Mutating a minibinder against glycine cleavage system H protein

Target, the H protein of Aromatoleum aromaticum: MSNVPAELKYTKSHEWIRVEADGSLTIGVTDHAQEALGDVVFLELPEAGRQLAAGEACAVIESVKAASDIYAPVDGEVIASNQDAVDAPESVNADAYAAWLFKLKPANAGDVAALLDAQGYQAEIANA

Starting binder, 81 residues: SELERMIEEAYRLIFAANKPEGREEFYEVIGELEEEYEDDEDLRRFLREIREAVERGDRRGFNRAFRRFFRRLIERFEEQQ

Predicted complex (target, then binder):
């Protein structure tokens, strides 16, 4: 069973979210997602300044086995993308929770309350 | 294995493409790939597009060409299985 850190928030589409002290969000893909993808060879991440709607496809992760979209967890503005991950996509496989992909400034601070906690995400991947 | 070697080549190409100190390695890696896959019209074309995109600093062009290159590379590998 995949590692699911207790302190993070999650989506049904397998993104993890860390809520930072300043209210910004750090987003990546879960350990479950990297296992399903296999060897990650390419990432395309959103540019800083881009406005995203919740559920909007905003990034691409491609492996030997598959290409998948990565979706915005909430409405917000991209404030950073991780160029180190783009330069070394295998880092996602090495530690999905260290390999953050992009950061958002949420349009509404309260929107994160609707995201899954670790227990809810564990239930989601167990029922799949 | 052949697949692992192909993946390693892709990692070297991506890592080198966007860094000043990686430019020499980029030309070494892409030159090796151009020679290795000279018999494949699509791979030759995508590698040329990758080279041109790096030379002009075109990240969007690089992303597009690299995805086509990698997809064709995997397709070629699967055809040989």
């Amino acid at each position: 069973m995949s590692n699911v850190p207790a302190e993070l928030k999650y989506t049904k589409s397998h993104e993890w979210i860390r809520v930072e002290a300043d209210g910004s969000l750090t987003i990546g893909v879960t350990d479950h997602a990297q296992e399903a993808l296999g060897d990650v060879v390419f990432l395309e991440l959103p540019e800083a300044g881009r406005q995203l709607a919740a559920g909007e496809a905003c990034a691409v992760i491609e492996s030997v086995k598959a290409a998948s979209d990565i979706y915005a967890p909430v409405d917000g503005e991209v404030i950073a993308s991780n160029q180190d991950a783009v330069d070394a996509p295998e880092s996602v496989n090495a530690d999905a929770y260290a390999a953050w992909l992009f950061k958002l400034k949420p349009a509404n601070a309260g929107d994160v309350a609707a995201l899954l906690d670790a227990q809810g995400y564990q239930a989601e991947i167990a029922n799949a | 294995s052949e697949l692992e070697r192909m993946i390693e080549e892709a990692y070297r190409l991506i890592f080198a493409a966007n860094k000043p100190e990686g430019r020499e390695e980029f030309y070494e890696v892409i030159g090796e790939l151009e020679e290795e896959y000279e018999d494949d019209e699509d791979l030759r074309r995508f590698l040329r597009e990758i080279r041109e995109a790096v030379e002009r600093g075109d990240r969007r062009g690089f992303n597009r060409a690299f995805r086509r290159f990698f997809r064709r590379l995997i397709e070629r590998f699967e055809e040989q299985q």

The site is a hydrophobic patch formed by target Val41, Phe42, Val64 and Pro89, bordered by acidic residues including Asp39, Glu44, Glu62, Asp87 and Glu90. The starting binder covers it with helices 1 and 4. All structures and outcomes here come from computation, so none should be taken as a laboratory measurement. Mutations are always in the binder, and each variant is built on and compared with the best design so far.

1. p.Ile14Val ranks far lower than the starting design. Binder Ile14, on helix 1, rests against target Asp87 and Pro89, and with valine there is no reliable prediction of the complex. Valine keeps the branched shape but is one carbon smaller, which suggests that reach toward this edge of the patch matters.

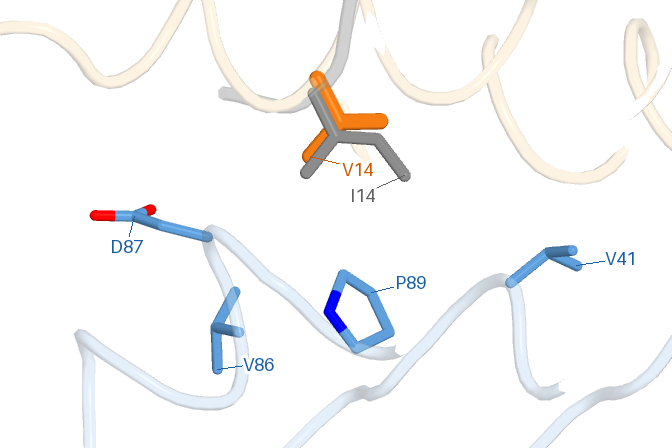
p.Ile14Val is overlaid on the earlier pose, with the old side chain gray, the new one orange and target Val41, Val86, Asp87 and Pro89 blue. Only one of the repeated predictions is pictured each time, with dashes for its possible hydrogen bonds; the description keeps to bonds found in a majority of the models.

2. p.Asn63Arg also ranks far lower. On binder helix 4, Asn63 lies against target Phe42 and hydrogen-bonds to Glu44, whereas the arginine variant cannot be placed with confidence. A positive charge looks attractive beside a glutamate, but the long side chain may not fit where the compact amide does.

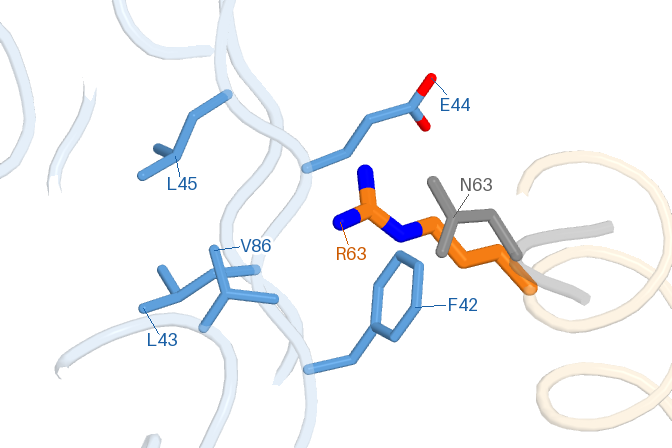
p.Asn63Arg is shown with target Phe42, Leu43, Glu44 and Leu45.

3. With p.Arg67Ser, the design ranks far lower. Binder Arg67 does two jobs from helix 4, packing against target Phe42 and forming a salt bridge with Glu62. Serine is short and uncharged, so it probably does neither, and the binding mode becomes uncertain.

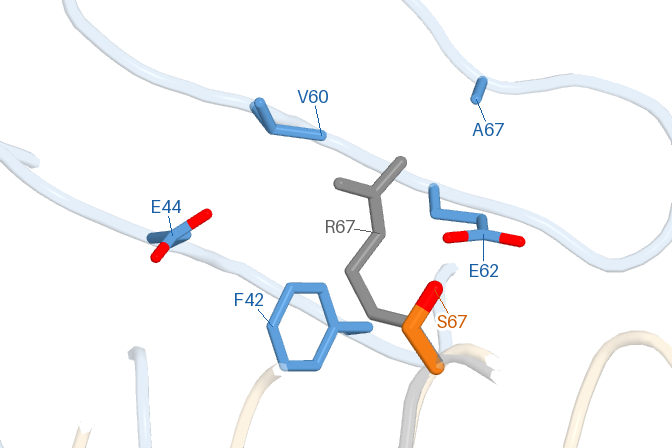
p.Arg67Ser is overlaid on the earlier pose near target Phe42, Val60 and Glu62.

4. p.Arg67Leu ranks far lower too. Leucine could in principle preserve some hydrophobic contact with target Phe42, but it cannot pair with Glu62, and no dependable pose emerges. Taken with the serine result, this suggests that the position needs arginine's charge, its length, or both.

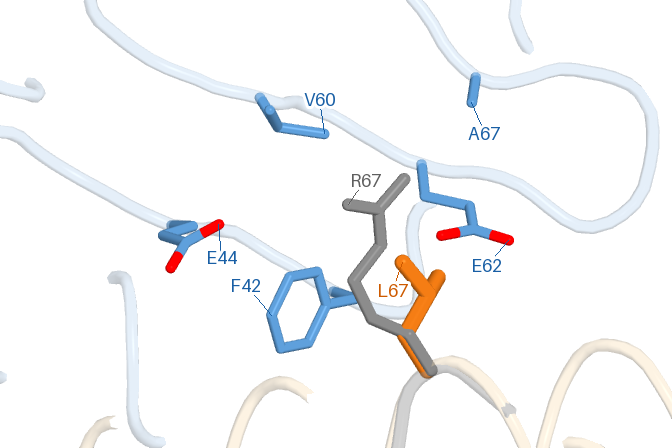
p.Arg67Leu appears in the earlier pose beside target Phe42, Val60 and Glu62.

5. The pair p.Tyr11Asn/p.Ile14Val ranks far lower, leaving the starting design in place. Binder Tyr11, on helix 1, hydrogen-bonds to the backbone of target Val40 and touches Val41, Pro89 and Glu90. Both mutations shrink side chains that meet target Pro89, and the complex is no longer confidently modelled. Since p.Ile14Val already causes a large drop alone, the asparagine's share is unknown.

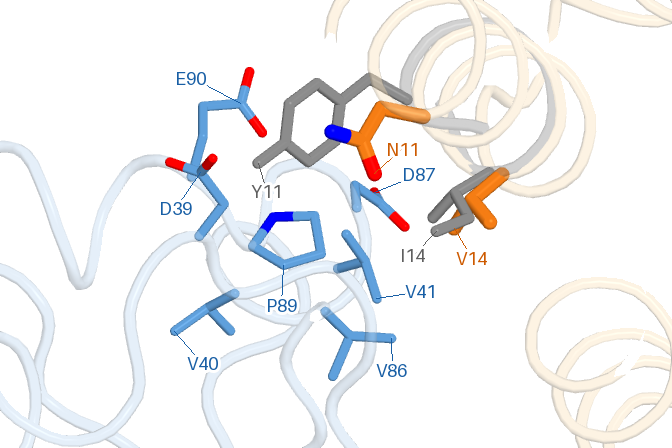
p.Tyr11Asn/p.Ile14Val is laid over the earlier pose with target Val40, Val41, Asp87, Pro89 and Glu90.

6. p.Ile7Leu/p.Glu38Ser ranks higher, and both mutations are carried forward. On binder helix 1, Leu7 meets target Asp39 and Val64 just as isoleucine does, while binder position 38, in a loop, has no lasting target contact in either form. Elsewhere, binder Arg71 gains a hydrogen bond to the backbone of target Val64. Leucine's different branching may let the helices settle more snugly, though this variant does not separate the two mutations.

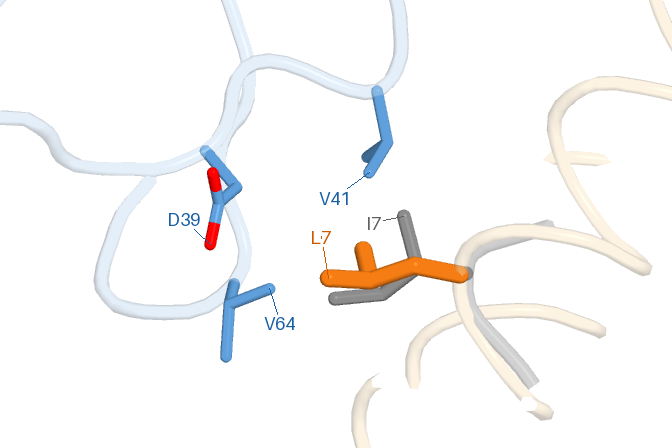
p.Ile7Leu is shown with target Asp39, Val41 and Val64.

7. Against the new best design so far, p.Ile14Leu/p.Phe66Ile ranks far lower. Before the change, binder Ile14 contacts target Asp87 and Pro89, and binder Phe66, on helix 4, meets target Phe42. Afterward, the binder's placement is unclear. Both replacements remain hydrophobic, so altered shape or the loss of an aromatic pairing is a plausible cause, and either mutation could be responsible.

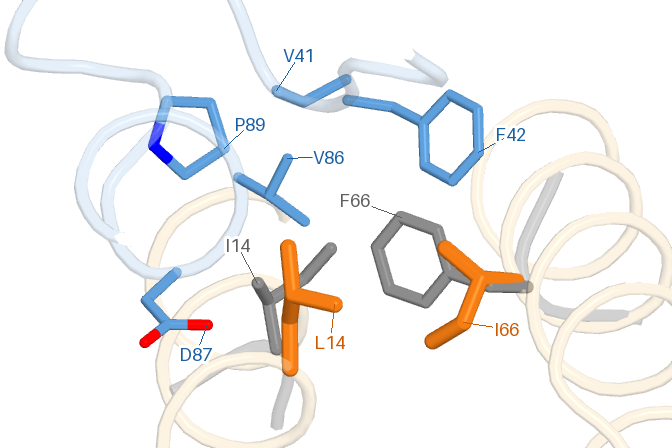
p.Ile14Leu/p.Phe66Ile is overlaid on the earlier pose near target Val41, Phe42, Asp87 and Pro89.

8. p.Ile14Val/p.Arg67Phe ranks far lower and yields no trustworthy pose. A phenyl ring at binder position 67 might sit against target Phe42, but it gives up the salt bridge to Glu62. The accompanying valine shortens the side chain facing target Asp87 and Pro89 and is costly alone in variant 1, so the ring cannot be judged separately.

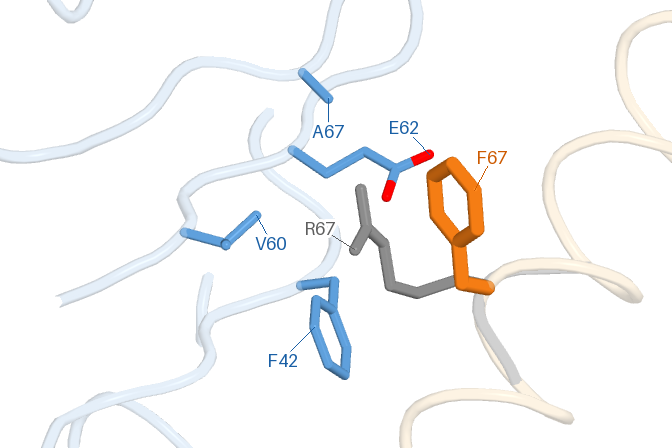
p.Arg67Phe appears in the earlier pose with target Phe42, Val60, Glu62 and Ala67.

9. Combining p.Leu7Phe/p.Asn63Asp gives a design that ranks far lower, with no well-defined complex. Phenylalanine may be too bulky where binder Leu7 meets target Asp39 and Val64. Aspartate matches binder Asn63 in size, but replaces its hydrogen-bond donor with a negative charge beside target Glu44. Crowding, repulsion or both could explain the drop.

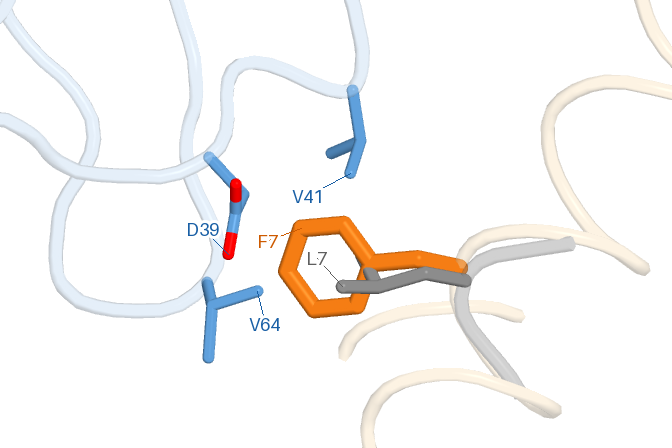
p.Leu7Phe is laid over the earlier pose beside target Asp39, Val41 and Val64.

10. On its own, p.Tyr11Asn ranks far lower. In the best design so far, binder Tyr11 hydrogen-bonds to the backbone of target Val40 and leans on Val41 and Glu90. With asparagine, the prediction loses confidence in the pose. An amide can form hydrogen bonds too, but it probably lacks the reach and broad packing surface that tyrosine supplies here.

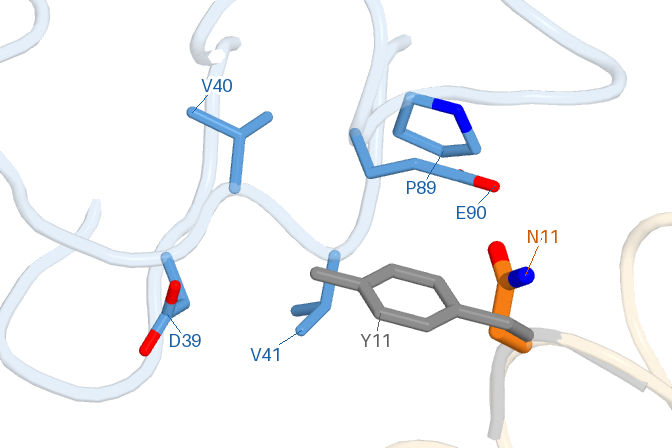
p.Tyr11Asn is overlaid on the earlier pose near target Val40, Val41, Pro89 and Glu90.

11. p.Ala10Val ranks far higher and becomes the best design so far. Neither alanine nor valine at this helix 1 position makes a consistent target contact, so direct contacts do not explain the gain. The neighbouring binder Tyr11 does recover its contact with target Pro89. The extra bulk may improve local packing and help position the helix.

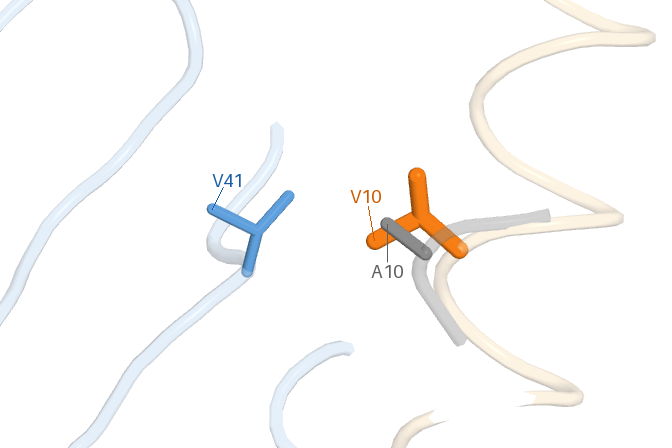
p.Ala10Val is shown with target Val41.

12. p.Leu7Ile/p.Phe15Tyr ranks lower. Returning binder position 7 to isoleucine keeps the contact with target Val64 but loses the one with Asp39. At binder position 15, also on helix 1, either ring rests against target Asp87. The lost contact makes position 7 the likelier cause, although both mutations could contribute.

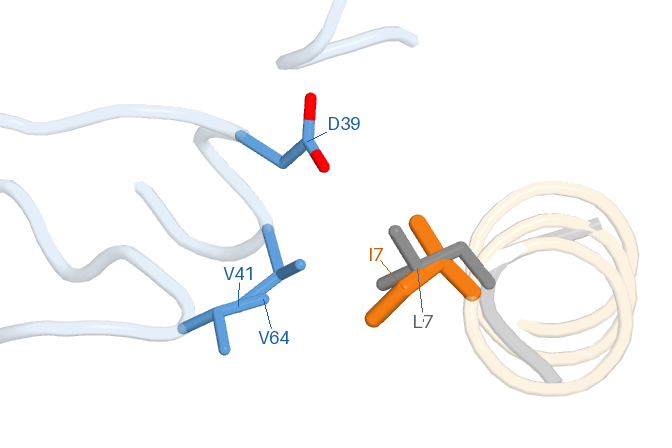
p.Leu7Ile is drawn beside target Asp39, Val41 and Val64.

13. p.Phe15Tyr/p.Ser38Glu ranks about level with the best design so far and is not kept. Binder Tyr15 retains the contact with target Asp87, and binder position 38 still has no regular partner on the target. Unless their effects cancel, both mutations are close to neutral. That points to leucine versus isoleucine at binder position 7 as the important difference in variants 6 and 12.

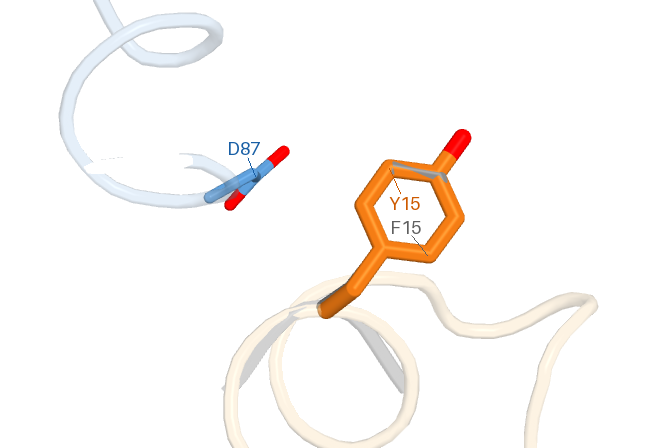
p.Phe15Tyr is shown next to target Asp87.

14. With p.Tyr11Asn/p.Glu28Arg, the design ranks far lower and can no longer be positioned reliably. Binder Glu28, on helix 2, makes no stable target contact, while binder Tyr11 engages target Val40, Val41, Pro89 and Glu90. Given variant 10, losing the tyrosine is probably enough to explain the result, and the arginine's effect remains unknown.

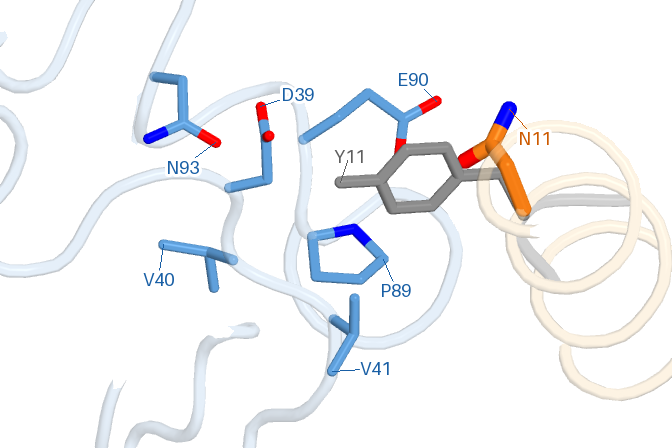
p.Tyr11Asn appears in the earlier pose with target Val40, Val41, Pro89, Glu90 and Asn93.

15. p.Ile14Val/p.Phe15Tyr ranks lower. Binder Val14 still touches target Pro89 but no longer reaches Asp87. Binder Asn18 also loses its hydrogen bond to that aspartate, while binder Tyr15 stays against it. As the tyrosine appears tolerated in variant 13, valine is the likelier cause. The drop is milder than in variant 1, perhaps because the improved design better withstands a shortened side chain.

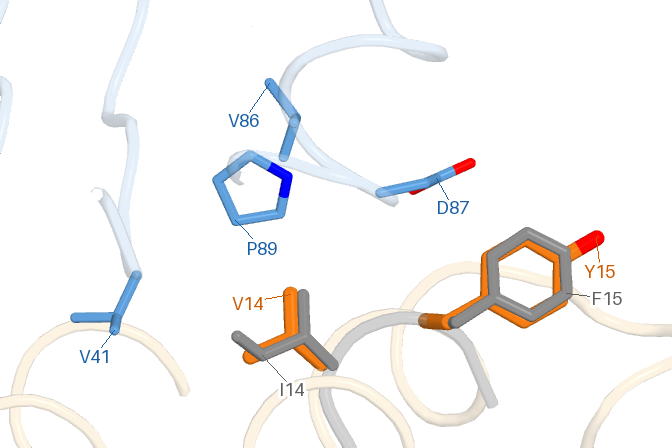
p.Ile14Val/p.Phe15Tyr is shown with target Val41, Val86, Asp87 and Pro89.

16. p.Arg67Phe/p.Arg71Val ranks far lower. Both arginines on binder helix 4 form salt bridges with target Glu62. The first also lies against target Phe42, and the second hydrogen-bonds to the backbone of target Ser63. Their replacements give no credible pose, plausibly because they would cover a carboxylate without offering it a partner. The cost cannot be divided between the two mutations.

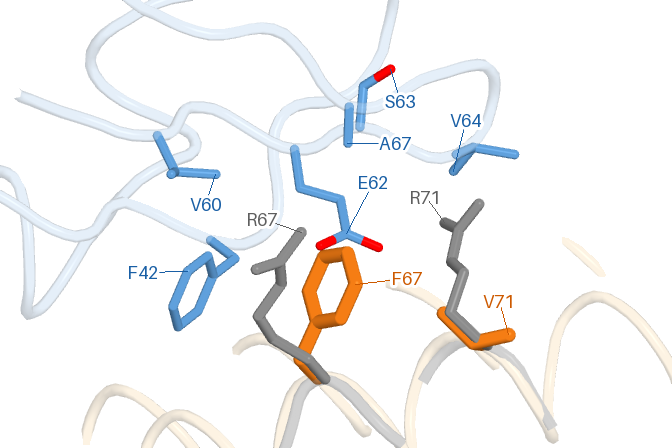
p.Arg67Phe/p.Arg71Val is overlaid on the earlier pose near target Phe42, Glu62, Ser63 and Val64.

The best design overall is variant 11, carrying p.Ile7Leu/p.Ala10Val/p.Glu38Ser. It ranks far higher than the starting design, and its interface is predicted with confidence.

Final binder: SELERMLEEVYRLIFAANKPEGREEFYEVIGELEEEYSDDEDLRRFLREIREAVERGDRRGFNRAFRRFFRRLIERFEEQQ

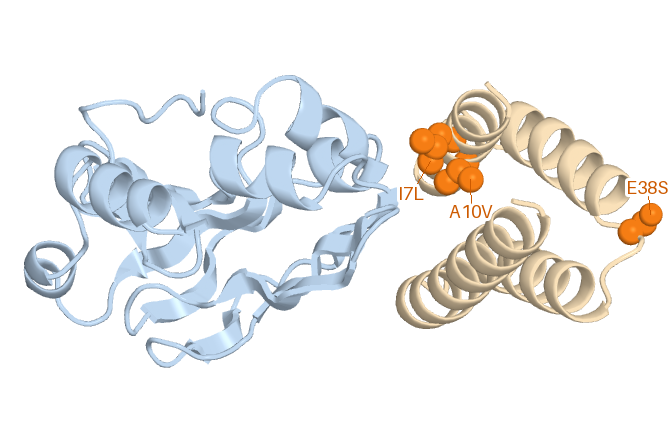
The final complex is shown with the target pale blue, the binder pale orange and the side chains that differ from the start as orange spheres.

For this target, the predictions favor closely fitted hydrophobic side chains over the patch and polar partners for its acidic border. On binder helix 1, that means leucine at 7 against target Asp39 and Val64, tyrosine at 11 reaching the target's Val40 backbone, and isoleucine at 14 spanning target Asp87 and Pro89. Binder Phe15 and Asn18 add contacts with target Asp87, and tyrosine seems acceptable at 15. Valine is strongly preferred to alanine at binder position 10, apparently through an indirect effect.

On binder helix 4, the predictions favor a compact amide at 63 for target Glu44, and arginines at 67 and 71 for target Glu62. Binder Phe66 meets target Phe42, while binder Phe70 and Ile74 cover target Val64. The evidence is weaker for binder positions 66 and 71, which change only in pairs, and 70 and 74 are untested.

The changes to avoid, as far as predicted binding goes, are shortening binder Tyr11 or Ile14, placing a charge at position 63, and replacing Arg67 with a neutral side chain. Even swaps among valine, leucine and isoleucine deserve care, because this surface appears sensitive to their length and branching.